Nanobody edits against a DUF4911 domain-containing protein

The starting design is a 118-residue nanobody that sits against a largely helical surface of a DUF4911 domain-containing protein from Thermotogales.

Target sequence: MEYDIYVKMAREDVHTLGYIVEAEDNLVNIRKYENGLLRILTTEGLKDEVLDFLNELKNFIPLEVVDVRVNNGDI

Starting nanobody: QVQLQESGGGLVQAGGSLRLSCAASGYTSSISMTGWYRQAPGKEREFVAAITSNGGARYADSVKGRFTISRDNAKNTVYLQMNSLKPEDTAVYYCAALAVRGRARLYWGQGTQVTVSS

The two are predicted to dock like this:
């Protein structure tokens, strides 16, 4: 089962996030950024780890997790 | 297993400068971002500046133009150059590092005191 995590953050910070997650493990799978809203795809097994990562990242980068939804096949 | 050691704090007159250092040891290859927070008596800890492992820097508005964060990869050390210091900058300054290899984890140093006299 896959989930979408929606994160409100500035576009320039998405580039910083991308750099940080370039490390292996594919922890954060960035799918789309539109109108200040980032969509991250994850699995049920990794969802809590991604949310924990975003919570720690708030210490350095302004961001807000605004929604978590089951992904029903969106790319 | 990242350890952070701050240094460079002290007493300085308003208008003066200090450079803080944050030396990292242990599993430092896991560090993706390092930054500084500060806490004045009776106030909440607040963000000051942060830098990514590739050099991208961020600053709180209150310190932009006066403080510069930098890194020396060979020494696993992050610096905070603080210029034009004001009494309002008086605080304990804490280094923090975000390590992302495996489970994301935030590490904190013990803090170094900065006191700016008028």
């Amino acid at each position: 089962m896959e989930y979408d995590i929606y994160v409100k953050m500035a576009r320039e910070d998405v580039h910083t996030l991308g750099y940080i997650v370039e490390a292996e493990d594919n922890l954060v799978n960035i799918r789309k950024y539109e109108n200040g809203l980032l969509r991250i795809l994850t699995t049920e097994g990794l969802k809590d780890e991604v949310l924990d990562f975003l919570n720690e990242l708030k210490n350095f980068i302004p961001l807000e997790v605004v929604d978590v939804r089951v992904n029903n096949g969106d790319i | 297993q990242v350890q952070l050691q701050e240094s460079g704090g002290g007493l300085v007159q308003a208008g003066g400068s200090l450079r803080l250092s944050c030396a990292a040891s242990g599993y430092t290859s896991s560090i993706s971002m390092t930054g500084w927070y500060r806490q004045a008596p009776g106030k909440e800890r607040e963000f000051v500046a942060a830098i990514t492992s590739n050099g991208g820097a961020r600053y709180a508005d209150s310190v932009k133009g006066r403080f510069t964060i930098s890194r020396d990869n060979a020494k696993n050390t992050v610096y905070l150059q603080m210029n034009s210091l004001k009494p309002e900058d008086t605080a304990v300054y804490y280094c923090a590092a975000l390590a992302v290899r495996g489970r994301a984890r935030l590490y904190w140093g013990q803090g170094t005191q900065v006191t700016v006299s008028s």

All structures and binding effects here are computed, not measured, and may be mistaken. Numbering runs sequentially along each chain and follows no antibody scheme.

The nanobody surrounds target Phe60 with Met33, Phe47, Ala50, Ala96, Leu98 and Leu106. Its CDR1 lies on target Ile20, CDR2 meets target Tyr19 and Asp13, and CDR3 covers target Phe53 and Leu57. Framework Tyr37 hydrogen-bonds to the backbone of target Asn59. Every edit is made in the nanobody, on the best design so far, called the template.

The first mutant carries Ser32→Ile, Arg58→Tyr and Val100→Pro, and it scores below the template. Binder Ser32 and Val100 both rest on target Ile20 beforehand, while binder Arg58 forms a salt bridge with target Asp13. The mutant cannot be placed reliably. Losing the charge pair could be responsible, as could a proline constraining CDR3, but the edits cannot be separated.

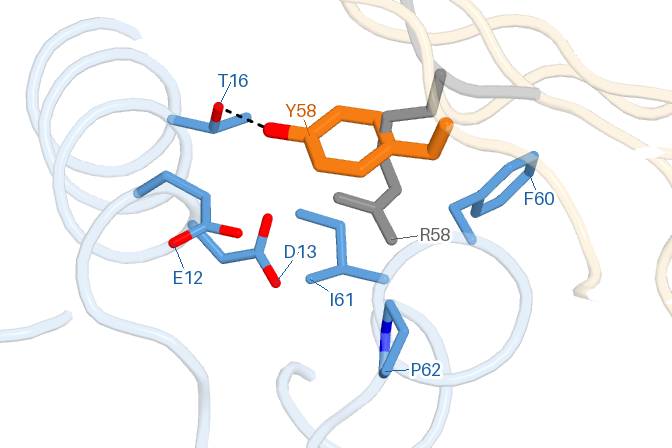
Arg58→Tyr near target Asp13, Phe60, Ile61 and Pro62, with the old side chain gray, the new one orange and target residues blue. The close-ups each come from a single predicted structure, whose polar contacts are dashed; the discussion ignores those that don't recur across predictions.

Pairing Arg58→Tyr with Arg103→Trp is predicted to diminish binding. In the template, Arg103 of CDR3 only grazes target Glu49, whereas Arg58 of CDR2 holds both target Asp13 and the Phe60 backbone. Again no dependable pose emerges. Suspicion falls on the shared edit, since tyrosine cannot form a salt bridge, although it is not tested alone.

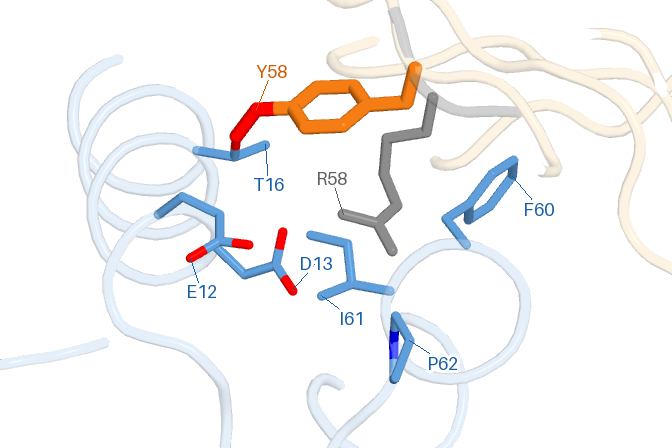
Arg58→Tyr among target Glu12, Asp13, Thr16 and Phe60.

Ser53→Leu is predicted to be neutral. The CDR2 serine hydrogen-bonds to target Tyr19, while the leucine finds no lasting partner, and binder Leu98 picks up a contact with target Glu56. The serine's hydrogen bond appears dispensable. The template stays as it is.

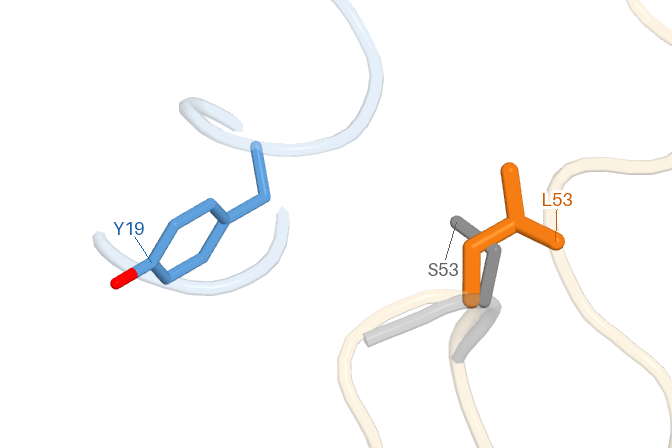
Ser53→Leu beside target Tyr19.

With Ser32→Gly, Asn54→Asp and Leu98→Ile, the nanobody is predicted to bind worse. The original residues touch target Ile20, Tyr19, and Leu57 with Phe60, respectively. The mutant's placement is uncertain. It removes a side chain, adds a charge beside an aromatic ring and reshapes a central hydrophobic residue, any of which might cost it.

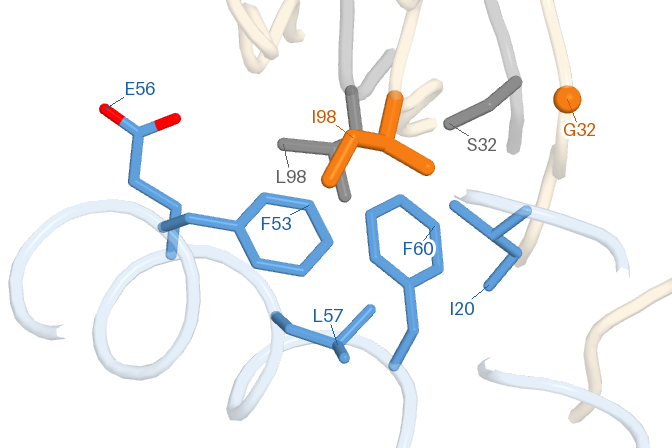
Leu98→Ile and Ser32→Gly with target Ile20, Phe53, Leu57 and Phe60.

Gly35→Tyr plus Gly102→Arg is far inferior by the score. Binder Gly35 lies at the fringe of target Phe60, and binder Gly102 brushes target Asp25 and Glu49. Arginine might seem suited to those acids, yet the modelled complex is unreliable. The glycines may provide room or backbone shapes that large residues cannot.

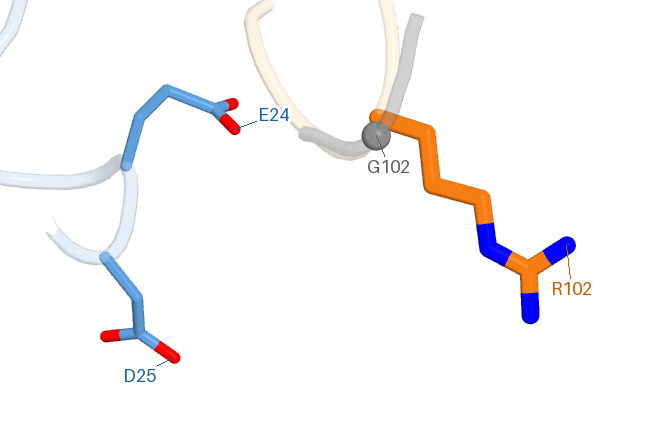
Gly102→Arg near target Glu24 and Asp25.

Together, Asn54→Ser, Ala96→Ser and Arg103→Lys are predicted to be deleterious. The template sets Asn54 against target Tyr19 and Ala96 against target Phe60, with Arg103 hardly engaged. The new contacts cannot be read with confidence. A hydroxyl beside the phenylalanine ring is one plausible cost among these modest changes.

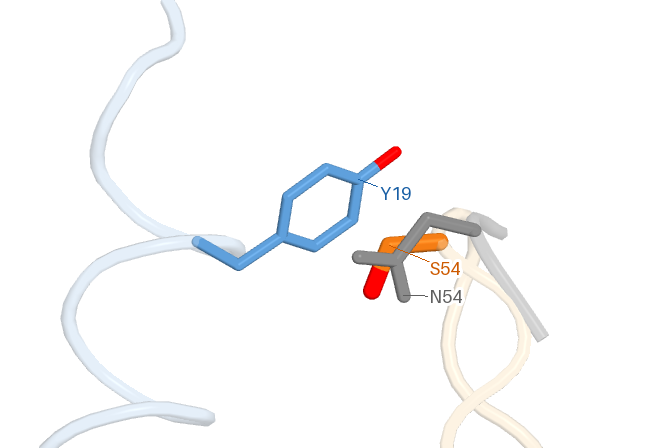
Asn54→Ser beside target Tyr19, with the mutant laid onto the template's pose.

Leu98→Ser, on its own, scores far below the template. This CDR3 leucine nestles against target Leu57 and Phe60, and with serine the nanobody has no well-defined position. A small polar side chain probably leaves the hydrophobic centre of the interface unfilled.

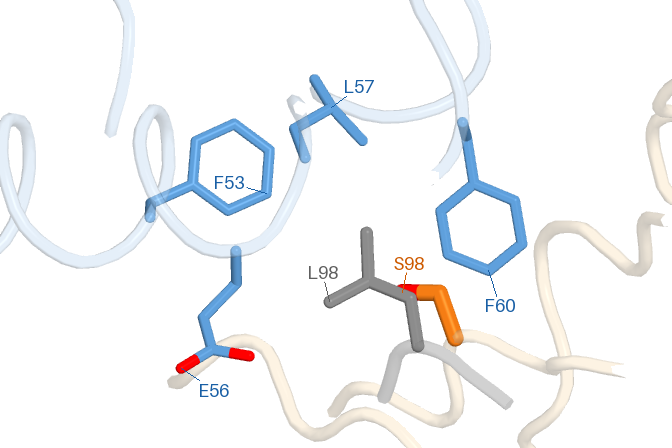
Leu98→Ser facing target Phe53, Glu56, Leu57 and Phe60.

Ser32→Ala is predicted to boost binding. This CDR1 position touches target Ile20 both before and after the edit. Dropping the hydroxyl likely gives the isoleucine a better-matched, nonpolar neighbour. The mutant becomes the template.

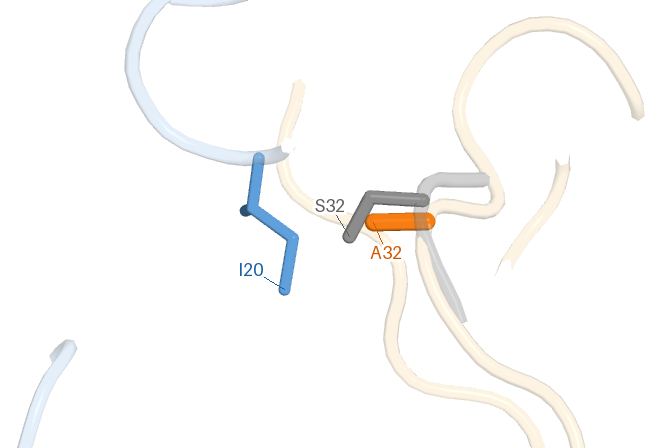
Ser32→Ala beside target Ile20.

The mutant with Thr52→Val and Leu106→Thr is superior by the score. In the current template Thr52 only skims target Thr16, while valine, similar in shape but nonpolar, lies against both Thr16 and Tyr19. Binder Leu106 leans on target Asn59 and Phe60. Threonine keeps the Phe60 contact and hydrogen-bonds to target Glu56 and Asn59, with a further bond from its backbone to Glu56. Binder Phe47 and Ala50 lose touch with target Phe60. Either edit could account for the gain, and both are carried forward.

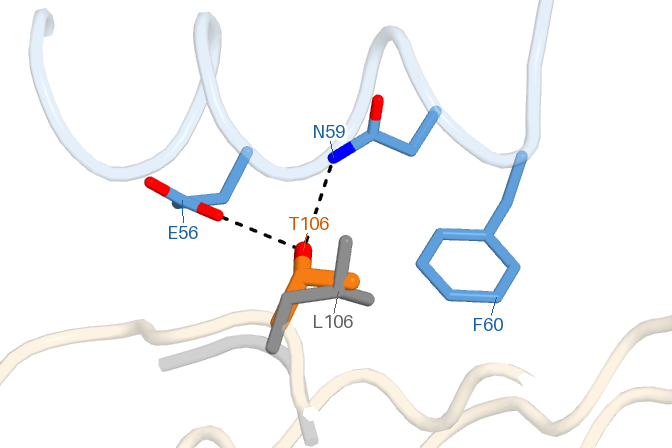
Leu106→Thr with target Glu56, Asn59 and Phe60.

Ala104→Arg scores below this template. The CDR3 alanine sits on target Phe53 and Glu56. Arginine touches target Leu27 and Phe53 and forms salt bridges with target Glu24 and Glu49. However, binder Val100 leaves target Phe53, and binder Arg103 loses its contact with target Glu49 and its salt bridge with target Asp52. The new charge pairs apparently do not repay the disturbance to the rest of the loop.

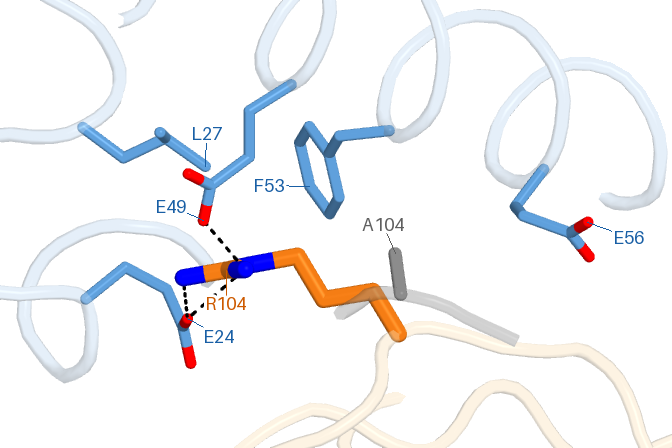
Ala104→Arg among target Glu24, Leu27, Glu49, Phe53 and Glu56.

Combining Gly35→Lys, Val52→His and Leu98→Ile is predicted to diminish binding sharply. The edits replace a glycine just within reach of target Phe60, the valine on target Thr16 and Tyr19, and the leucine on target Glu56, Leu57 and Phe60. No trustworthy pose results. A lysine crowded beside the phenylalanine is a reasonable suspect, but the other edits may contribute.

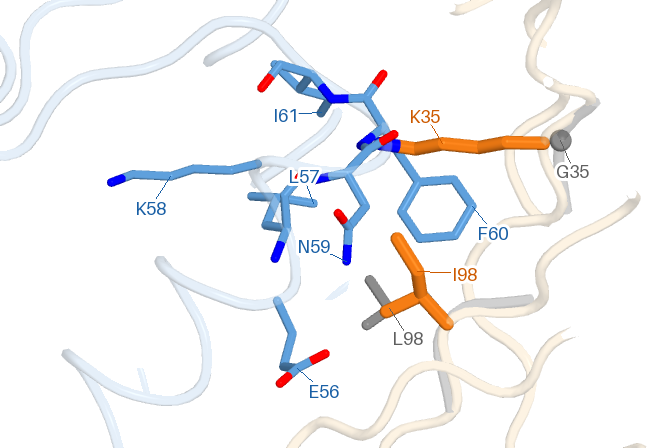
Leu98→Ile and Gly35→Lys, laid onto the template's pose, along target Glu56 to Ile61.

Met33→Arg with Arg105→Leu is predicted to be strongly deleterious. Binder Met33 lies among target Ile20, Phe60 and Ile61, while binder Arg105 scarcely reaches target Glu56. The mutant's binding mode is unresolved. Burying a charge in the methionine's hydrophobic site would likely be costly, though the second edit may matter too.

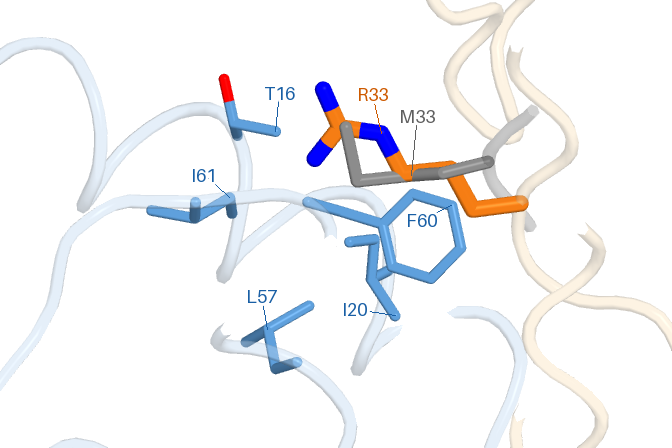
Met33→Arg among target Thr16, Ile20, Leu57, Phe60 and Ile61.

Ser53→Pro is inferior by the score. The serine now makes only glancing contact with target Tyr19. Proline reaches target Ile20, but binder Val52 comes off target Tyr19, which suggests that the rigid ring bends CDR2 unfavorably.

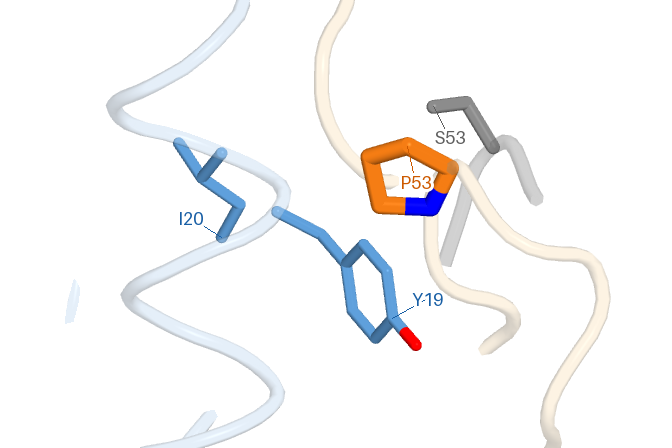
Ser53→Pro near target Tyr19 and Ile20.

The Ala96→Arg mutant is predicted to bind far worse. Arginine retains the alanine's contact with target Phe60 and both touches and hydrogen-bonds to target Asn59. In exchange, binder Tyr37 no longer packs against Asn59, and binder Thr106 loses its hydrogen bond to it. The long, charged side chain seems to displace neighbours that already serve this site.

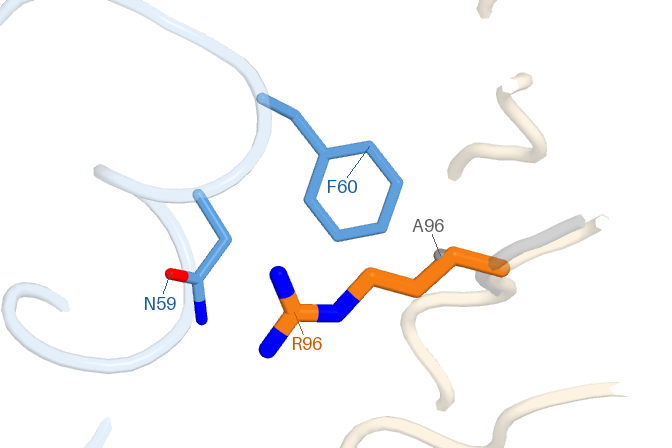
Ala96→Arg beside target Asn59 and Phe60.

Ser53→Pro together with Arg105→Leu scores far below the template. Here the proline rests on target Tyr19, the leucine remains as marginal to target Glu56 as the arginine it replaces, and binder Arg103 loses contact with target Glu49. The drop exceeds that for proline alone, so Arg105→Leu appears to add a cost. The contacts explain little of it, though positive charge may help near this acidic helix.

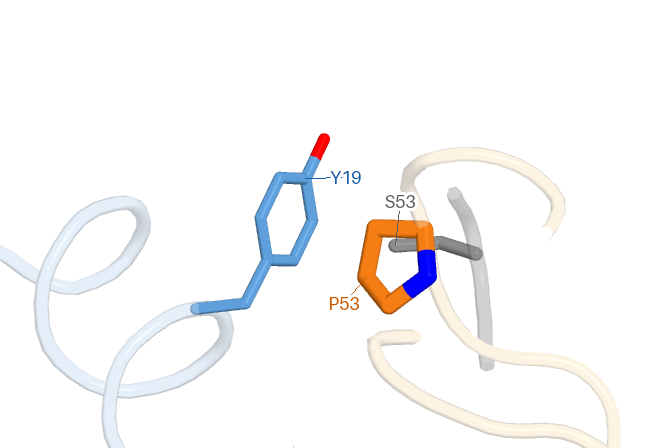
Ser53→Pro beside target Tyr19.

A mutant carrying Ala32→Tyr, Ser53→Asp and Leu98→Phe is predicted to bind better. Where alanine touches only target Ile20, tyrosine spreads across target Tyr19, Ile20, Ala23 and Glu24 and hydrogen-bonds to Glu24. Aspartate turns a faint contact with target Tyr19 into packing and a hydrogen bond. Phenylalanine keeps the leucine's contacts with target Glu56, Leu57 and Phe60 and adds Ile20 and Phe53, while binder Met33 gives up target Ile20. The aromatic rings plausibly fill the interface more completely, but no single edit can be credited. All three are kept.

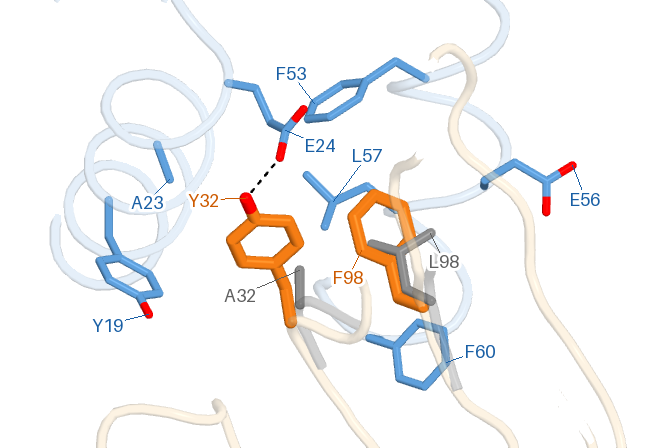
Leu98→Phe and Ala32→Tyr with target Tyr19, Ala23, Glu24, Phe53, Leu57 and Phe60.

This mutant is the best design overall. It scores far above the start, and its interface is predicted with confidence. Its net edits are Ser32→Tyr, Thr52→Val, Ser53→Asp, Leu98→Phe and Leu106→Thr.

Final nanobody: QVQLQESGGGLVQAGGSLRLSCAASGYTSSIYMTGWYRQAPGKEREFVAAIVDNGGARYADSVKGRFTISRDNAKNTVYLQMNSLKPEDTAVYYCAAFAVRGRARTYWGQGTQVTVSS

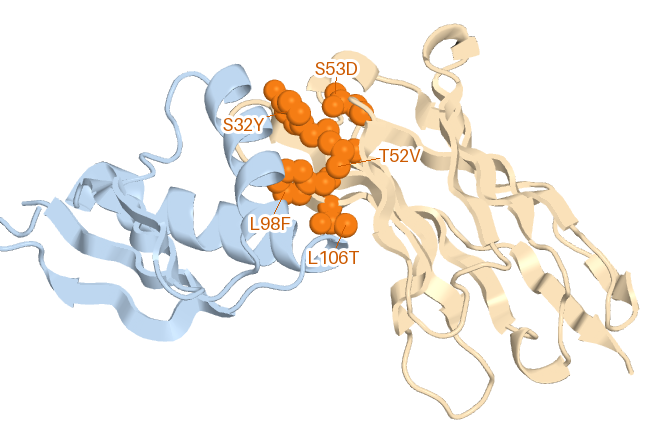
The whole final complex, with the target pale blue, the binder pale orange and the side chains that differ from the start as orange spheres.

The predictions favor a binder that covers target Phe60, Leu57, Phe53 and Ile20 with nonpolar side chains. That means a large hydrophobic residue at binder position 98, methionine at 33 and a small residue such as alanine at 96. At binder position 32, alanine improves on serine, and the best design has a tyrosine that extends to target Glu24. Around this centre, the favored combination places binder Val52, Asp53 and Asn54 on target Tyr19, binder Arg58 on target Asp13, binder Tyr37 on target Asn59, and binder Thr106 on target Glu56 and Asn59.

The clearest things to avoid in the binder, each tested alone, are serine at 98, arginine at 96 or 104, and proline at 53. Combined edits argue more tentatively against bulk at Gly35, charge at Met33, and replacing Arg58 or Arg105. On this surface, a new salt bridge or hydrogen bond is not predicted to pay when a long arginine gains it at the expense of its neighbours' contacts.